# Fitting a minibinder to a Streptomyces DUF4262 protein

The starting design was an 88-residue minibinder that could not be placed with confidence on its target, a DUF4262 domain-containing protein from Streptomyces. Nothing was tested at the bench: all structures and effects on binding were computed predictions.

Target sequence: MSEETPPATEPEDAFVPIAQDLNSCGLRCRLVFSAPLDEDPRWWRQLIVSGVPVGFLECEPDTDPATLAKDLAFHTQAAVLENLQAIEDSRAWPHCRAGHPHPMSLASDGEGQWPYWHCPKDRSYRWNVGDHPGNAGWRDAWVR

Starting binder: KYEELVELVDKVAKKAEALAKKKGFELEYKLEGKIFKVRISKASNFKDLINWFKDFVKLDGDDATFTFDEPDLAYYLLNRLKDRIGQQ

Each variant carried one or two substitutions in the binder and was compared with the incumbent, the best design up to that point.

## Helix 2 and the target's loops

W52V, in helix 2, ranked higher than the start and became the incumbent. The binder now had a defined position, with a backbone-to-backbone hydrogen bond from its V52 to target H102. That bond needs no particular side chain, so removing the bulky tryptophan may simply have let the chains approach.

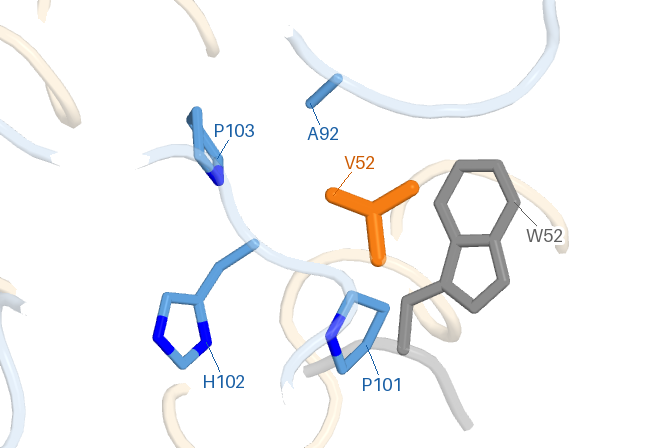
W52V near target P101, H102 and P103, with the old side chain in gray, the new one in orange and target residues in blue. Each close-up shows one of several predicted models, with close polar atoms joined by dashes; only those that persist from model to model count as bonds in the text.

F56W with E70W was computed to be unfavorable. In the binder's loops, F56 had rested against target H102, P120 and K121, while E70 had touched target S105 and formed a salt bridge with R123. Tryptophan cannot replace that charge pair, and the variant had no reliable placement.

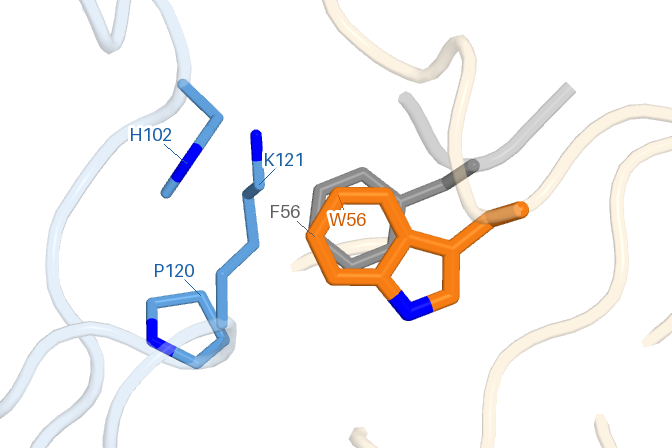
F56W beside target H102, P120 and K121.

V52Q with L73K ranked far lower, and the binder's position became uncertain. L73, in binder helix 3, had lain against target P103 and P120. A charged lysine plausibly suited those nonpolar rings poorly, though the glutamine may have contributed too.

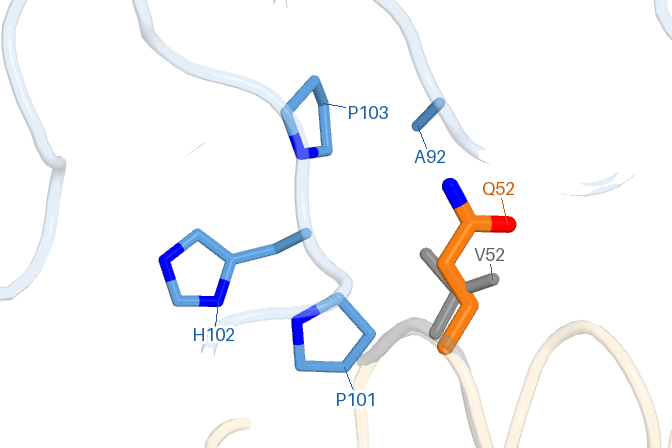
V52Q laid onto the earlier design's pose, near target P101, H102 and P103.

## Helix 3 and the binder's loops

With Y75L, the modelled interaction got weaker. The helix 3 tyrosine had leaned on F74 and A78 in a target helix, whereas the leucine variant found no clear seat. Leucine is also hydrophobic, so the ring's reach or flat shape probably mattered.

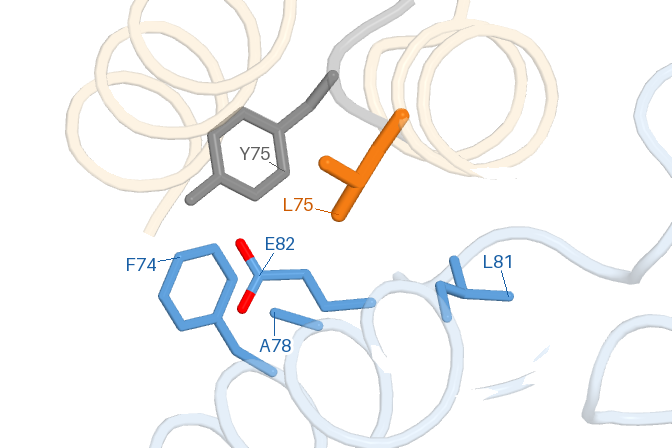
Y75L with target F74, A78, L81 and E82.

F56V was predicted to bind far more weakly and could not be placed reliably. A short, branched valine presumably could not cover the surface that phenylalanine had met on target H102, P120 and K121, and it offered no polar interaction in exchange.

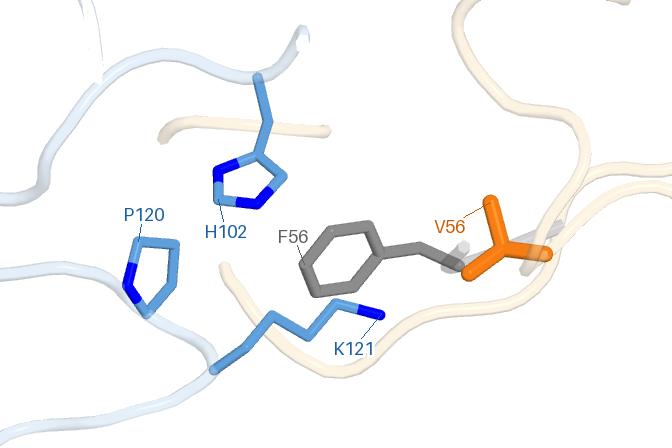
F56V facing target H102, P120 and K121.

E70W with L73I was computed to be strongly unfavorable, leaving no dependable arrangement. The acid that had paired with target R123 was gone, and the side chain against target P103 and P120 now branched closer to the backbone. Either change could have been responsible.

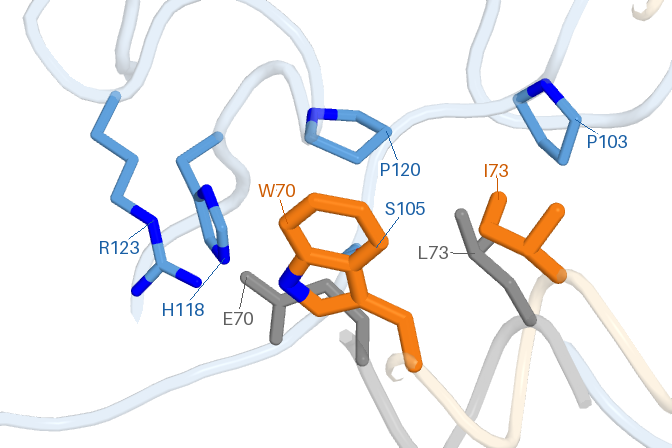
E70W and L73I among target P103, S105, P120 and R123.

K54E with N79D ranked lower, with the binder's placement unresolved. Binder K54 had contacted target P101 from a loop, and binder N79 had met target E82 from helix 3. An aspartate beside that glutamate could be repelled, but its effect was not separated from the charge reversal at position 54.

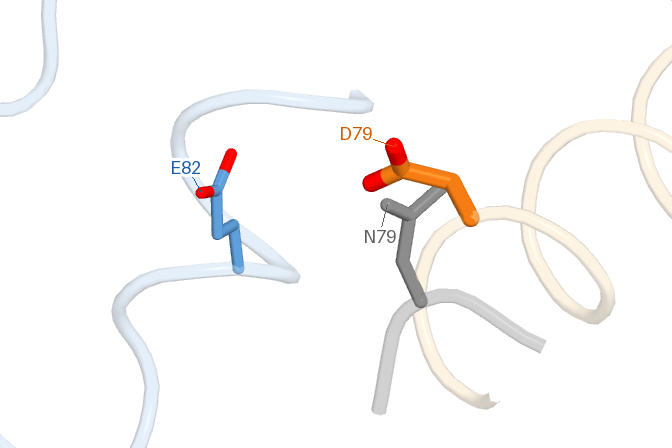
N79D next to target E82.

N51Q with Y75L weakened the modelled interaction and gave no trustworthy fit. N51, in binder helix 2, had only grazed target P101. Since Y75L had been unfavorable alone, losing the ring against target F74 and A78 could account for the result.

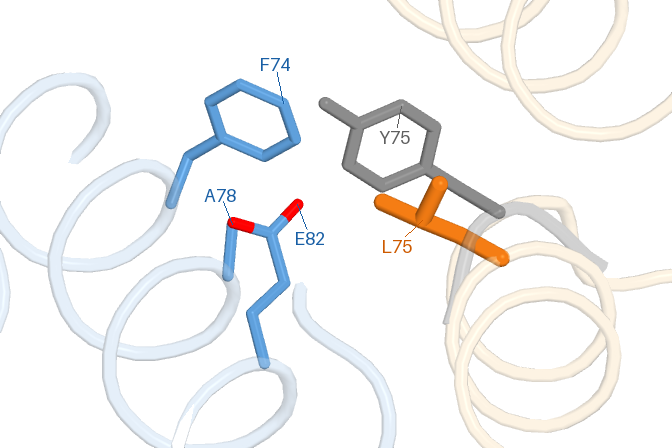
Y75L near target F74, A78 and E82.

F56Y ranked far lower. Tyrosine added only a hydroxyl to the ring against target H102, P120 and K121, yet the binder no longer settled in a clear position. The hydroxyl may have lacked room or a partner, though no contacts were available to confirm that.

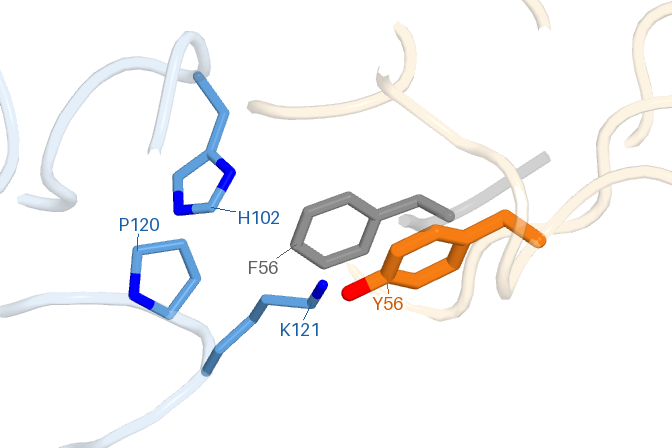
F56Y alongside target H102, P120 and K121.

## Around target P101, S105 and F74

V52D with F56D was predicted to bind far more tightly, and both substitutions entered the incumbent. Binder D52 lay against target P101 in place of the backbone bond to H102, while binder D56 traded the ring's contacts for a salt bridge with target K121. That charge pair, unavailable to tryptophan, valine or tyrosine, may explain the contrast, although neither aspartate was tried alone.

The binder also shifted. Its E4 reached target F74, its K15 paired with target E82 and its L73 met target H102. Meanwhile its F53, K54 and E70 stopped resting on target P103, P101 and S105, respectively.

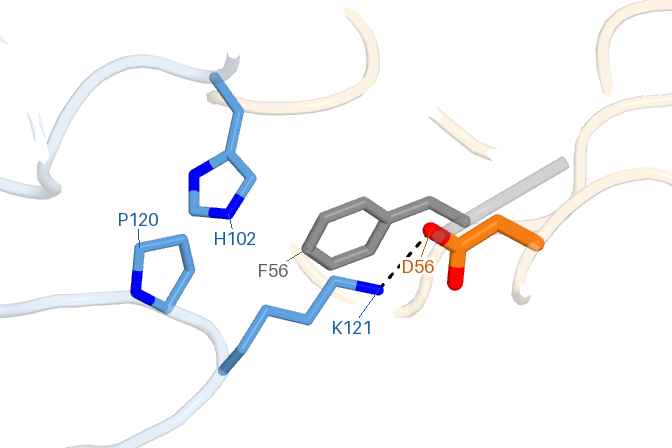
F56D with target H102, P120 and K121.

L5A with D72V ranked far higher and became the incumbent. In helix 1, alanine kept the leucine's contact with target F74. In helix 3, valine gave up the aspartate's hydrogen bond to target S105 but nestled against both S105 and P103, plausibly a better setting for a nonpolar group than for a charge. Binder E70 gained a hydrogen bond to target S105 and contact with P120, and binder Y76 bonded to the backbone of target S90. The credit belonged to the pair.

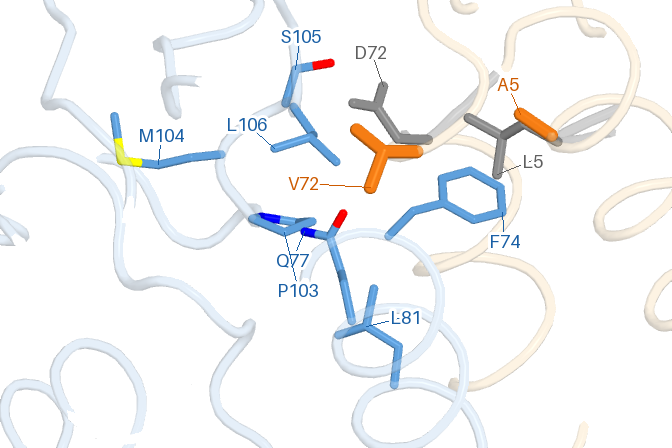
D72V and L5A with target F74, P103, M104 and S105.

## The target's helical face and S90

R80S, in helix 3, ranked about level with the incumbent and was not kept. Arginine had hydrogen-bonded to the backbone of target S90, whereas serine made no lasting contact. The bond from binder Q87 to target Q85 also disappeared, suggesting that neither link contributed much.

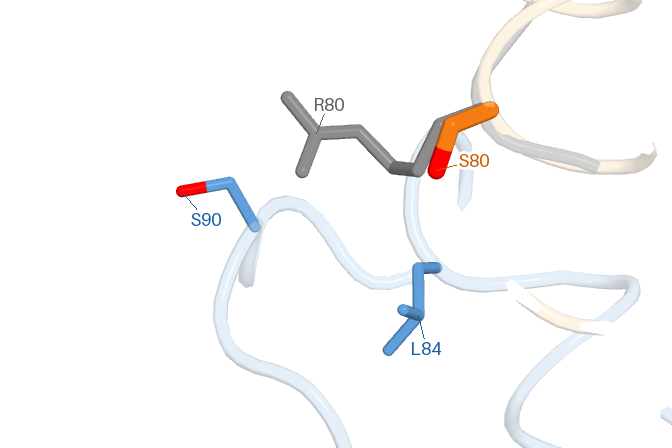
R80S near target L84 and S90.

E4K with Q87M left the modelled interaction essentially unchanged, so the incumbent stayed. Binder K4 still touched target F74, and binder M87 still touched target Q85, but the hydrogen bonds to target H75 and Q85 were gone. Binder K1 also lost its contacts with target F74 and D71, including a salt bridge. These links near the binder's ends appeared dispensable.

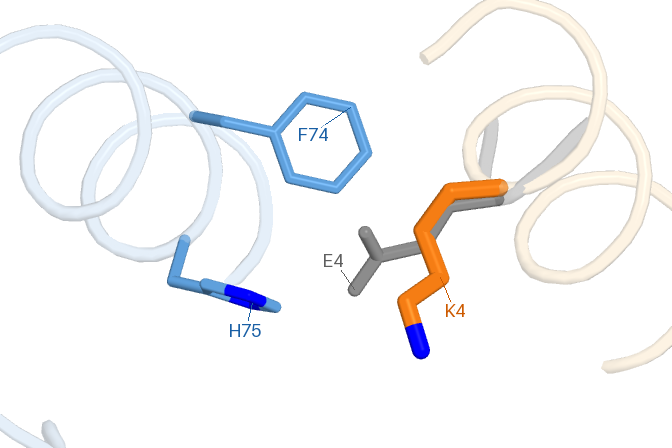
E4K beside target F74 and H75.

D52W with N79V was computed to be unfavorable. Tryptophan kept the contact with target P101, while valine held target E82 but lost L81. Binder Y75 gained a hydrogen bond to target E82, but binder Y76 lost target L81 and S90, and binder Q87 lost its bond to target Q85. Looser packing around L81 may have hurt, as may the renewed bulk at position 52.

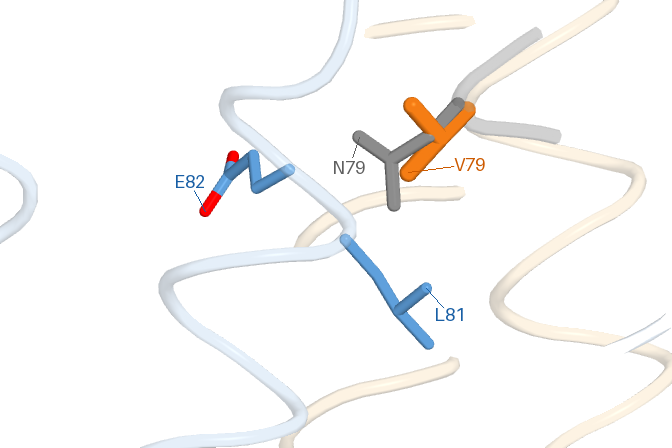
N79V with target L81 and E82.

Q87N made no appreciable difference to the ranking and was not carried forward. The shorter amide, at the end of helix 3, kept the hydrogen bond to target Q85 and gave up the packing, which apparently counted for little.

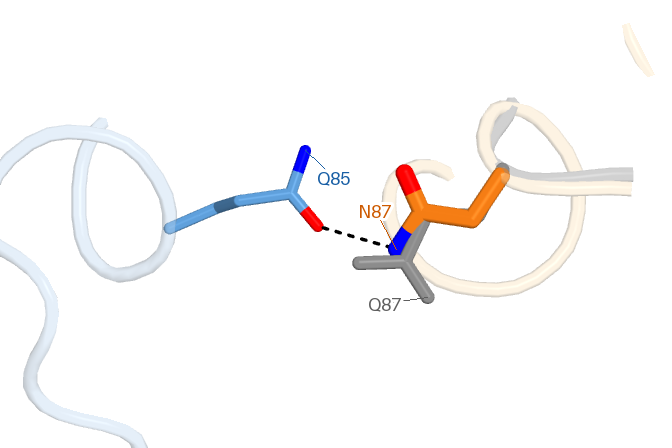
Q87N next to target Q85.

## Helix 3 and the loop leading into it

With Y75K and Y76F together, the modelled interaction got much weaker. Lysine kept the hydrogen bond to the backbone of target A78, but lay against E82 instead of A78 and L81. Phenylalanine retained target L84, A92 and P103 and added H102, yet lost L81 and, lacking a hydroxyl, the bond to S90. Binder K15 lost its salt bridge to target E82, and binder N79 left both L81 and E82. Uncovering the hydrophobic L81 was a likely cost of the pair.

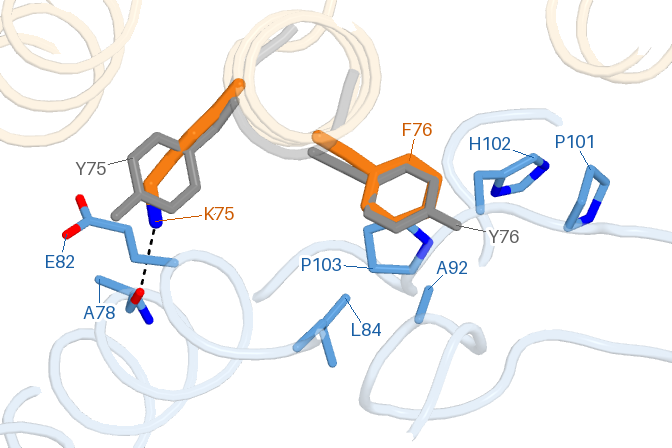
Y76F and Y75K among target A78, E82, L84, A92 and P103.

V72A with R80P ranked far lower and left the binder without a credible position. Alanine offered less surface to target P103 and S105 than valine had. Proline removed the arginine's bond to target S90, but serine had done so harmlessly, so any cost at position 80 more likely came from distorting helix 3.

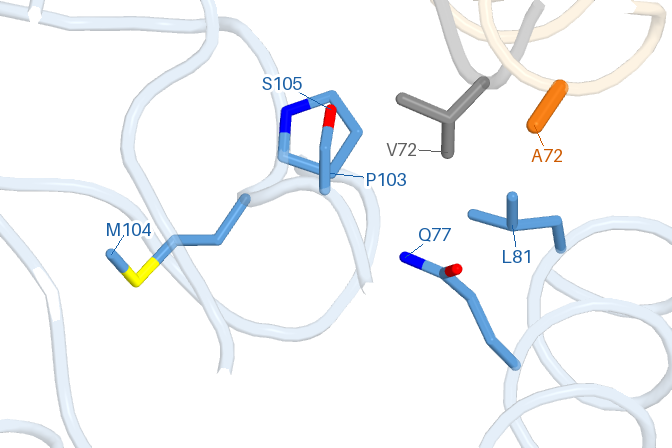
V72A near target L81, P103, M104 and S105.

E70Y with Q87N was computed to be roughly neutral, and the incumbent stood. Tyrosine lay against target S105 and P120 and hydrogen-bonded to R123 instead of S105, while binder L73 gained contact with target P103. Binder N87 again kept the bond to target Q85. The loop seemed to have exchanged one adequate set of contacts for another.

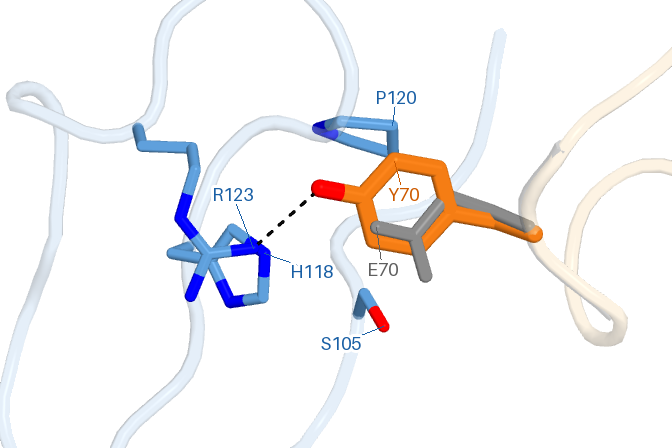
E70Y with target S105, H118, P120 and R123.

N79K was predicted to bind more weakly. Lysine touched target E82 without forming a salt bridge and lost the asparagine's contact with target L81. Binder K15 lost its own bridge to E82, and binder Y75 left target A78 to hydrogen-bond with E82. Binder Y76 gained contacts with target P101 and H102, which apparently did not make up for the disturbed network.

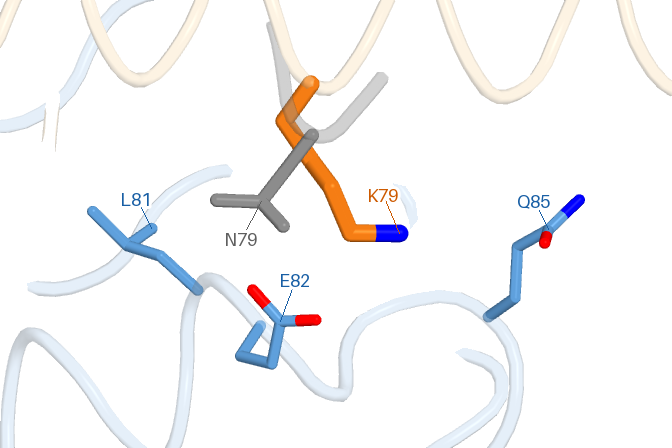
N79K beside target L81, E82 and Q85.

## What this target wants from a binder

The best design carried L5A, W52D, F56D and D72V relative to the start. It ranked far higher than the starting design, and its interface was predicted with confidence.

Final binder: KYEEAVELVDKVAKKAEALAKKKGFELEYKLEGKIFKVRISKASNFKDLINDFKDDVKLDGDDATFTFDEPVLAYYLLNRLKDRIGQQ

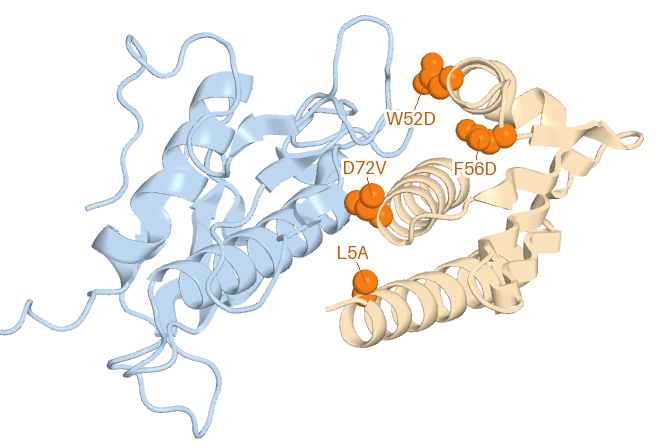
The whole final complex, with the target in pale blue, the binder in pale orange and side chains that differ from the start as orange spheres.

The predictions favored an interface built on binder helix 3. Its nonpolar V72 and L73 covered the target's loops around P103 and P120. Its tyrosines at 75 and 76 covered target A78, L81, L84 and A92 while hydrogen-bonding to the target backbone, and a neutral asparagine at 79 sat against target L81 and E82.

Around that core, they favored aspartates at binder positions 52 and 56 as a pair, with salt bridges from binder D56 to target K121 and from binder K15 to target E82. A small alanine at position 5, introduced with V72, sufficed against target F74. Binder positions 4, 80 and 87 tolerated some change, and position 70 accepted glutamate or tyrosine.

The predictions argued against leucine at 75, lysine at 79, valine or tyrosine at 56 and tryptophan at 52. On the weaker evidence of paired substitutions, they also disfavored tryptophan at 70, replacing L73 or Y76, and proline within helix 3.